# Editing a minibinder against anaerobic ribonucleoside-triphosphate reductase activating protein

The target is anaerobic ribonucleoside-triphosphate reductase activating protein.

Target sequence: MLKYVNSDIVFQEFPNEVTLAINLSNCPCRCPGCHSTFLWTDVGTPLTPDAIEKMLKEDGERITCIGFMGGDSEPEAINQLAIYIKTHHKNIKVGWYTGRTTLATDIQLPHFDYIKVGPYIRHLGGLDSRRTNQRMYKIVENNQMEDITSLFWKK

Starting binder sequence: MLTPLEKGILEEIDKSIDEPSYDSVGKVVYKYLKKNGSEEEFTPEKIFNLIDVSMDVLDKRGVEYVKVER

All structures and binding effects described here are predicted by computer, and none has been measured.

## Step 1: F42Y

The binder's F42 sits in a loop against target E61 and R62, with its backbone hydrogen bonded to R62. What happens when F42Y adds a hydroxyl to the ring?

Computed binding stays about level, so the starting design remains the parent, the best design so far and the one each edit is made on. Tyrosine lies against the same target residues but loses the backbone bond, which suggests that this bond is dispensable.

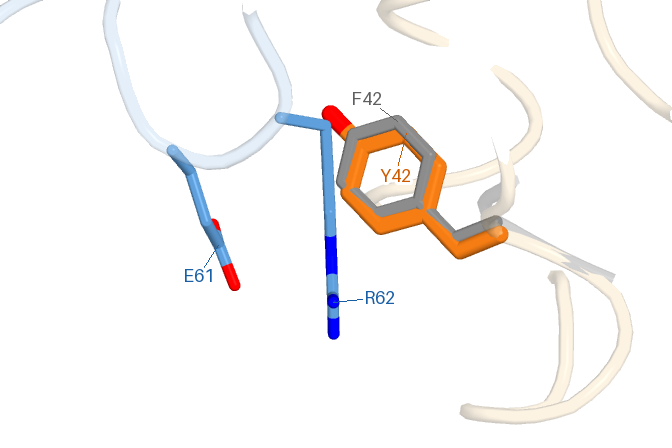
F42Y beside target E61 and R62, with the old side chain in gray, the new one in orange and target residues in blue. The close-ups each come from a single predicted structure, whose polar contacts are dashed; the discussion ignores those that don't recur across predictions.

## Step 2: F48N

F48, in the binder's third helix, covers target F11, N16, E17 and V18. How does F48N, which puts a small polar amide there, compare?

The design is about as likely to bind, by the model, and the parent stays. Asparagine only grazes target F11 and N16. Binder F42 and I47 also lose contacts, while binder K27 reaches target F11 and binder P44 reaches target N16 and E17. These gains may make up for the missing ring.

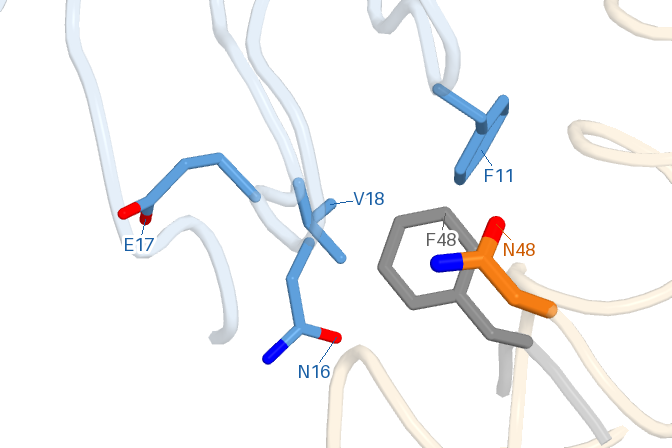
F48N with target F11, N16, E17 and V18.

## Step 3: E39G

The binder's loop residue E39 forms a salt bridge with target R62 but also lies near the negative charge of target E61. What does removing its side chain with E39G do?

Predicted affinity is essentially unchanged, and the edit is not kept. Glycine makes only faint contact with target R62. An attraction and a repulsion disappear together, and their effects may cancel.

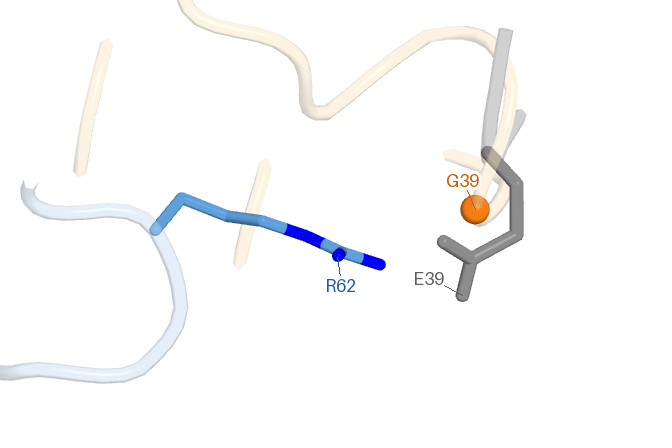
E39G next to target R62.

## Step 4: Y30F

Y30, in the binder's second helix, rests against target V18 and R62 and hydrogen bonds to the target backbone at D59, E61 and R62. What follows when Y30F takes away its hydroxyl?

The variant is expected to bind about as well as the parent, which is retained. The hydrogen bonds vanish, and the ring settles against target I9, F11 and V18. Nonpolar contact appears to be a fair trade for the polar bonds.

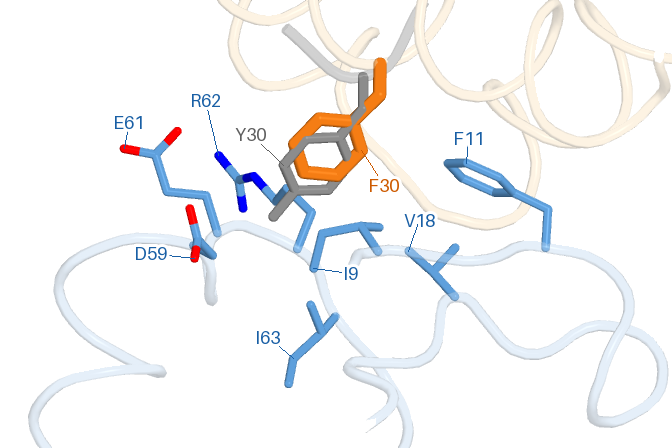
Y30F among target I9, F11, V18, D59, E61, R62 and I63.

## Step 5: E39A

Binder E39 still pairs with target R62, close to target E61. How does E39A, leaving just a methyl group in this loop, fare?

The edit is computed to be neutral and is set aside. Alanine scarcely reaches target R62. Since it behaves like the more flexible glycine, the same balance of lost attraction and lost repulsion seems likely.

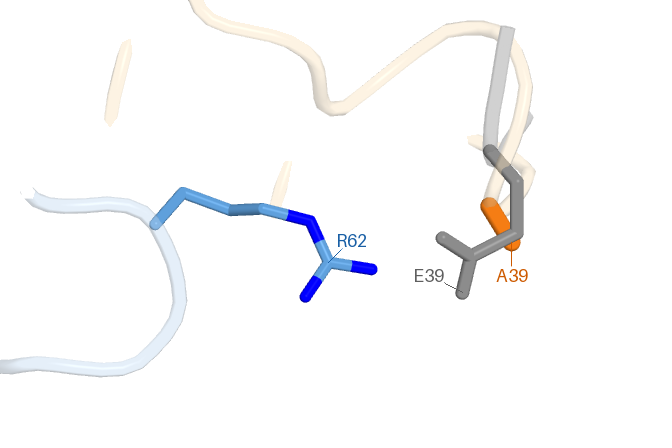
E39A next to target R62.

## Step 6: G26E

G26, in the binder's second helix, has no side chain and only brushes target F11. What comes of placing a long acidic one there with G26E?

Computed binding goes down, so glycine stays. The glutamate contacts target F11 and Q12 and hydrogen bonds to Q12, while binder Y30 and K34 gain interactions with target D59. However, binder Y22 loses its contact with target F11, and binder D23 loses its bond to that residue's backbone. The added bulk probably displaces interactions worth more than those it brings.

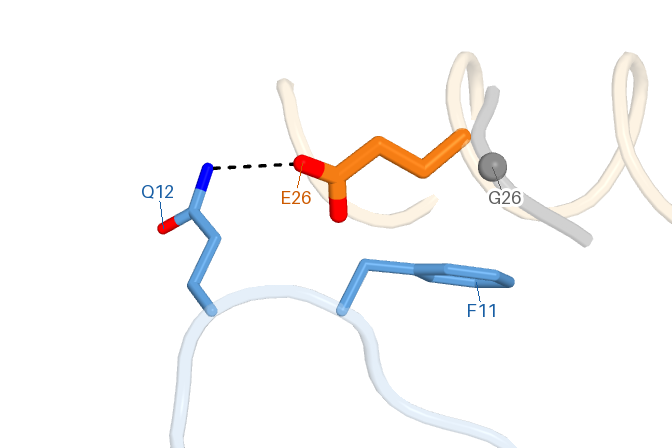
G26E with target F11 and Q12.

## Step 7: P44S

P44, in the binder's third helix, leans on target T64. Does P44S, exchanging its rigid ring for a small polar group, matter?

It makes little difference to predicted binding, and the parent keeps proline. Serine has only glancing contact with target V18 and T64, so the proline's closer fit seems to contribute little.

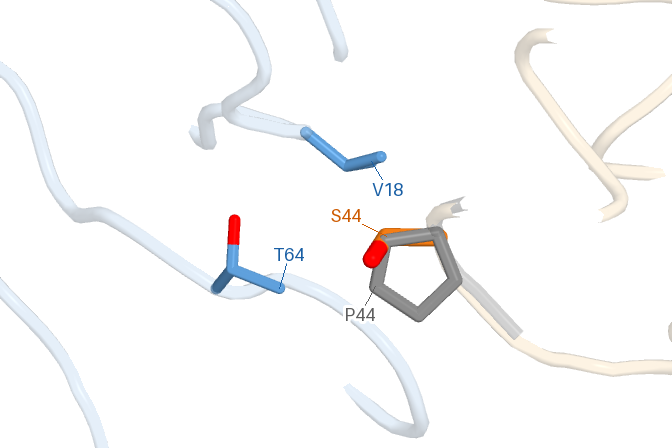
P44S with target V18 and T64.

## Step 8: E39D

The acid group of binder E39 is near both its salt-bridge partner, target R62, and the like-charged target E61. What if E39D shortens this loop side chain by one carbon?

The edit is expected to enhance affinity, and it becomes part of the parent. Aspartate keeps the bridge to target R62 and is no longer close to E61. Glycine and alanine give up both interactions for no gain, so the likely benefit lies in keeping the attraction while shedding the repulsion. The gain comes even though binder Y30 loses its contacts with target D59 and R62.

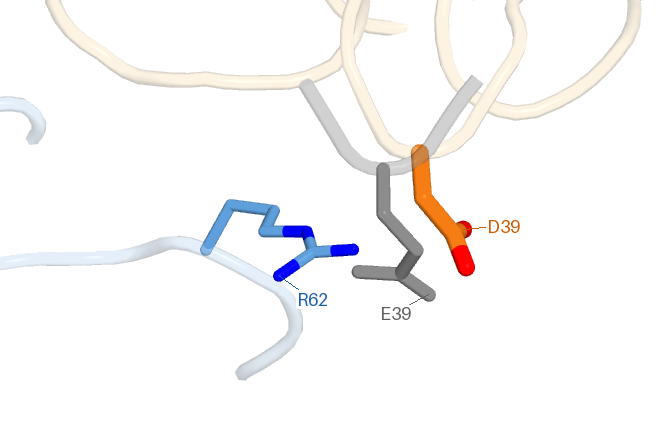
E39D next to target R62.

## Step 9: T43S

The binder's loop residue T43 makes no consistent contact with the target. What is the effect of trimming its methyl group with T43S?

Computed binding holds steady, and the edit is left behind. Serine does not engage the target either, as might be expected of a conservative change outside the contact surface.

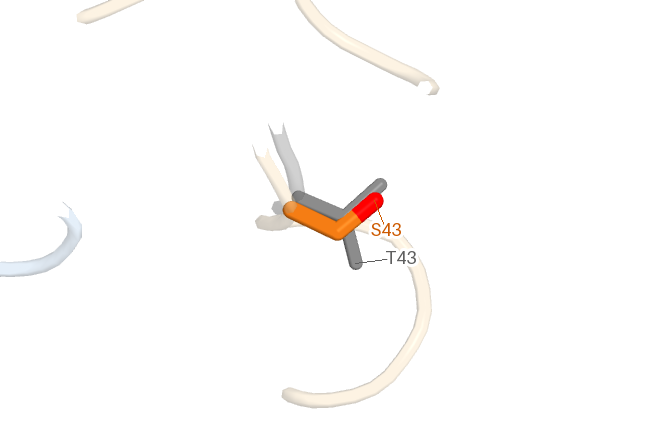
T43S, with no target residue near enough to be drawn.

## Step 10: I51E

I51, in the binder's third helix, lies against target F11. How does the design respond when I51E replaces this hydrocarbon with an acid?

It is expected to be a weaker binder, and isoleucine is retained. Glutamate hydrogen bonds to target Q12 but leaves F11. Binder Y22 also loses contact with target F11, although binder K27 gains it. The new polar bond probably cannot repay the loss of nonpolar cover around that aromatic ring.

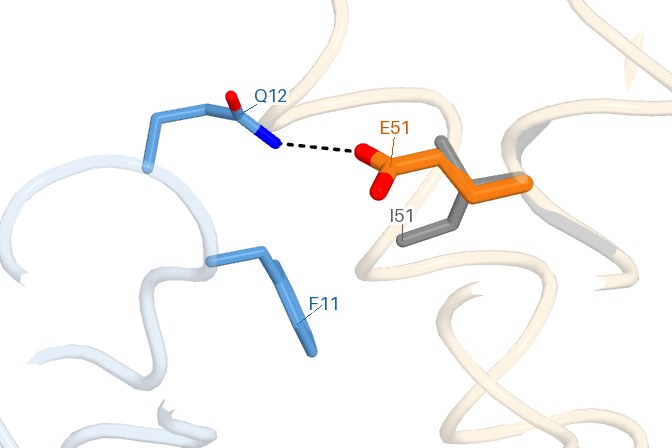
I51E with target F11 and Q12.

## Step 11: D23V

D23, in the binder's second helix, touches target V10 and hydrogen bonds to the backbone of target F11, near the like charge of target E13. What does the nonpolar replacement D23V bring?

The edit is computed to be unfavorable and is dropped. Valine only skims target I9, F11 and Q12, and its side chain cannot hydrogen bond. Binder Y30 regains bonds to the target backbone at D59 and R62, and binder I47 contacts target V18. Losing the aspartate's bond appears to outweigh both these gains and any relief from repulsion.

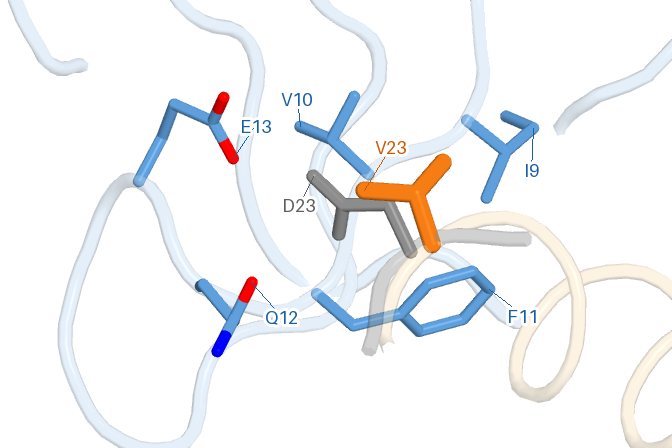
D23V with target I9, V10, F11, Q12 and E13.

## Step 12: K67R

K67, in the binder's C-terminal tail, makes only slight contact with target D128 in the parent. What happens when K67R spreads the positive charge over a broader group?

Computed binding goes up, and K67R joins E39D in the parent. Arginine lies against target D128. Elsewhere, binder D23 gains a bond to the backbone of target Q12, binder K27 meets target F11, and binder K34 forms a salt bridge with target E61. The flat guanidinium group may seat the tail better, though the more distant changes could also contribute.

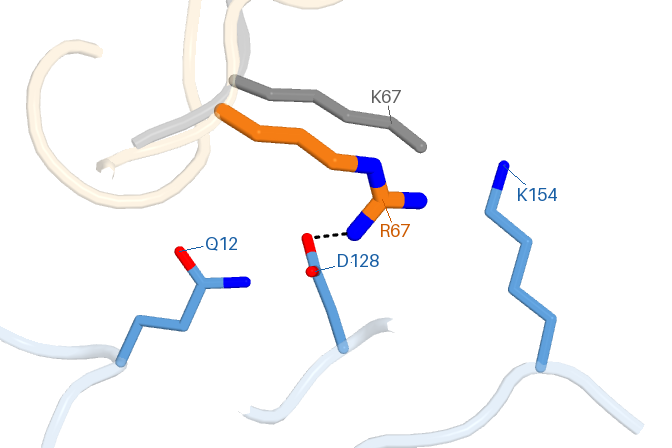
K67R with target Q12, D128 and K154.

## Step 13: D23I

Binder D23 now hydrogen bonds to the target backbone at both F11 and Q12, while still touching V10 and lying near E13. How does D23I, with a larger branched hydrocarbon, suit this helix position?

The design is far less likely to bind, by the model, so aspartate stays. Isoleucine makes only marginal contact with target D8, I9 and F11, and binder K27 comes away from target F11. As with valine, the likely problem is that polar target backbone groups lose their partner with no snug fit in return.

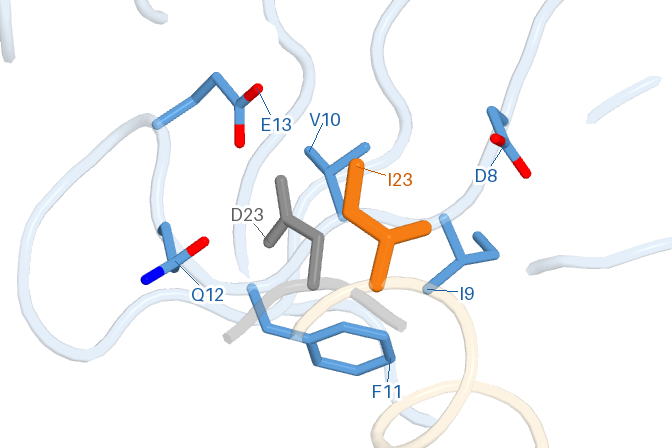
D23I with target D8, I9, V10, F11, Q12 and E13.

## Step 14: F42K

The binder's loop residue F42 rests on target E61 and R62, with a backbone bond to R62. What results when F42K swaps its ring for a flexible, positive chain?

This edit is expected to reduce affinity and is not carried forward. Lysine bridges to target E61 and still touches R62, but the backbone bond goes. Binder Y30 and K34 lose their own bonds to target E61, and binder D23 loses its bond to target Q12, despite new contacts for binder K27 and Y30. Because tyrosine is tolerated without the backbone bond, the ring seems to be what matters, and the new salt bridge may merely replace an existing one.

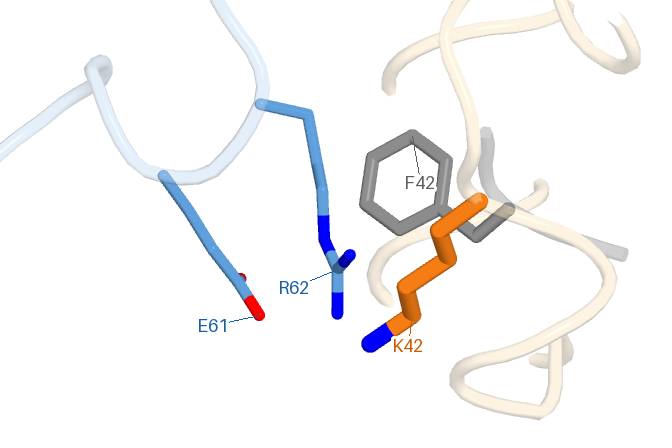
F42K beside target E61 and R62.

## Step 15: G26F

Binder G26 sits in the second helix, just within reach of target F11. What does G26F do by adding an aromatic ring there?

Computed binding falls sharply, and the parent keeps glycine. The model cannot place this binder reliably, so there are no contacts to explain the result. Taken with G26E, it suggests that the helix passes too close to the target to fit a large side chain here.

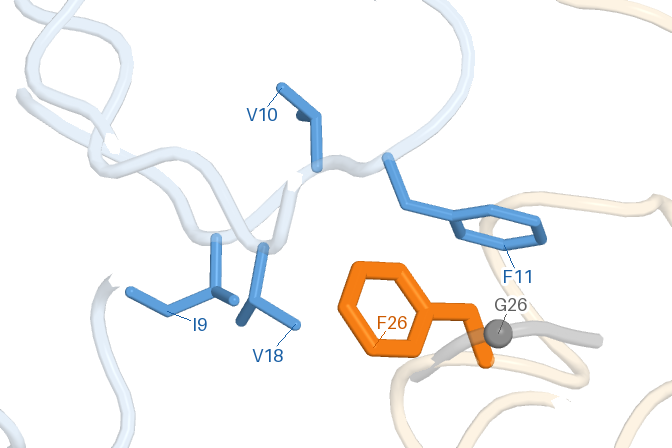
G26F with target I9, V10, F11 and V18.

## Step 16: V68I

V68, in the binder's tail, lightly brushes target Q12 and E13. Does the extra carbon of V68I change anything?

The variant is expected to be a stronger binder and becomes the parent. Isoleucine nestles against target Q12, D128 and F152, and its backbone hydrogen bonds to D128. Binder R67 gains a bond to the backbone of target D128, and binder D23 gains contact with target Q12. The longer side chain probably fills space that valine cannot, helping to hold the tail in place.

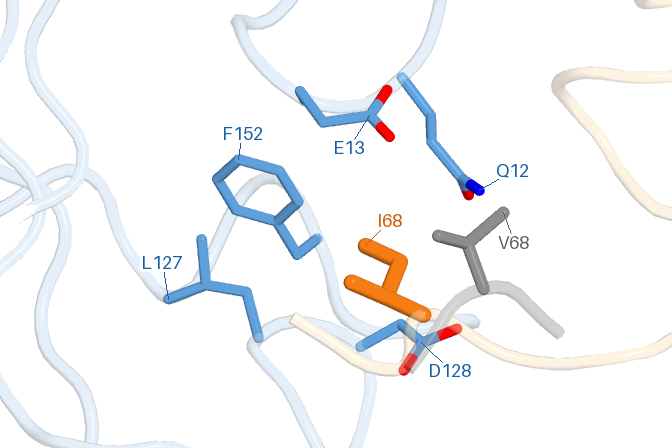
V68I among target Q12, E13, L127, D128 and F152.

## Step 17: D23W

In this parent, binder D23 contacts target V10 and Q12 from the second helix and bonds to the target backbone at F11 and Q12, still near E13. How does the large indole of D23W compare?

By the model, the design is less likely to bind, and the edit is discarded. Tryptophan lies against target D8 and V10 and hydrogen bonds to the backbone of I9 instead. Its side chain can donate a hydrogen bond but cannot take over aspartate's role as an acceptor. Valine and isoleucine share that limitation, making it a plausible common cause.

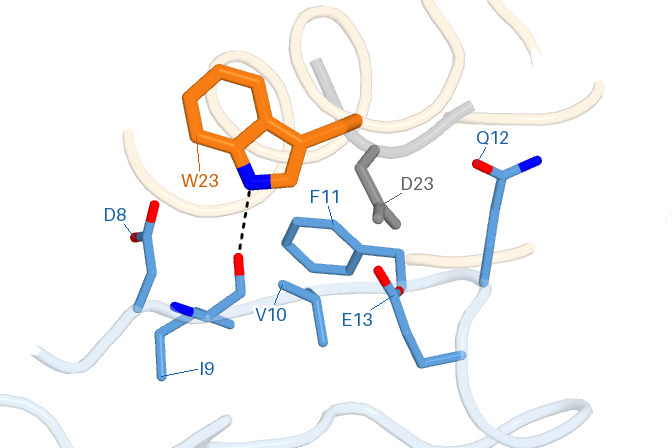
D23W with target D8, I9, V10, F11, Q12 and E13.

## Step 18: R67H

The binder's tail residue R67 now lies against target D128, forming a salt bridge with it and a hydrogen bond to its backbone. What follows when R67H substitutes a shorter, mostly uncharged ring?

Predicted affinity is much the same, so arginine remains. Histidine loses the salt bridge but still touches target D128 and hydrogen bonds to it. With binder I68 in place, close polar contact may matter more here than a full positive charge.

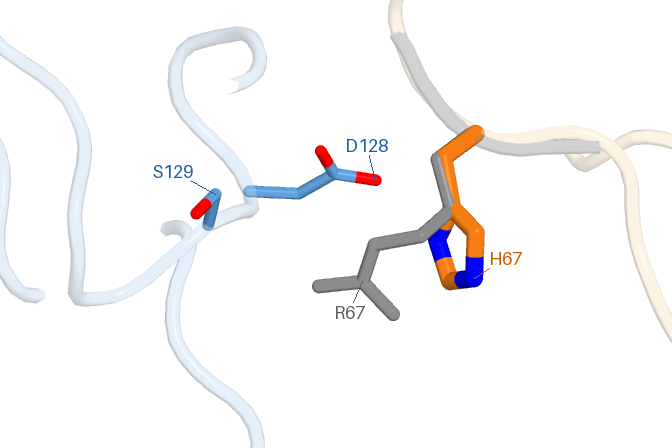
R67H with target D128 and S129.

## E39D/K67R/V68I together

The best design overall carries E39D/K67R/V68I and is expected to be a much stronger binder than the starting design. Its interface is predicted with confidence.

Final binder sequence: MLTPLEKGILEEIDKSIDEPSYDSVGKVVYKYLKKNGSDEEFTPEKIFNLIDVSMDVLDKRGVEYVRIER

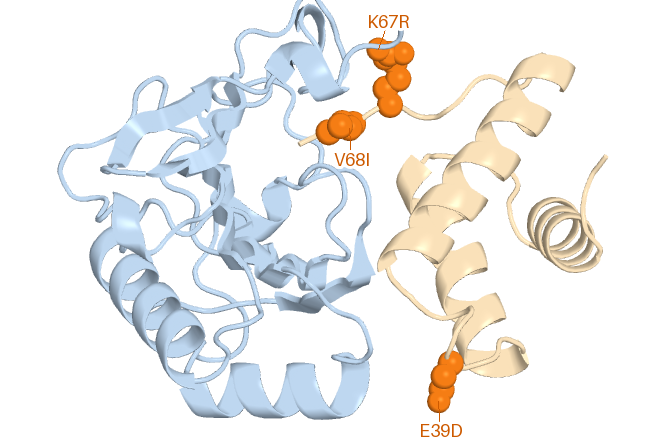
The whole final complex, with the target in pale blue, the binder in pale orange and the E39D/K67R/V68I side chains as orange spheres.

## What does this target want from a binder?

The predictions favor nonpolar cover around target F11 and V18, supplied by binder Y22, Y30, P44, I47, F48 and I51. An acid at binder position 51 is disfavored, whereas Y30F, P44S and F48N are each tolerated alone. Beside this patch, the model prefers aspartate at binder position 23, bonded to the target backbone at F11 and Q12, and glycine at binder position 26.

Near target E61 and R62, the predictions favor an aromatic ring at binder position 42 and a short acid at binder position 39 that reaches the arginine while staying clear of the glutamate. In the binder's tail, they favor isoleucine at position 68, reaching target F152, and arginine or histidine at position 67, against target D128.

The modelled interface also has salt bridges from binder K27, K34, D59 and R70 to target D8, E61, K154 and E13, respectively, though no step tests them directly.

The edits to avoid, by these predictions, are large side chains at binder position 26, hydrophobic replacements for binder D23, and the charged substitutions F42K and I51E. Several of these make a new hydrogen bond or salt bridge and still lower computed binding, so each new contact has to be weighed against those it displaces.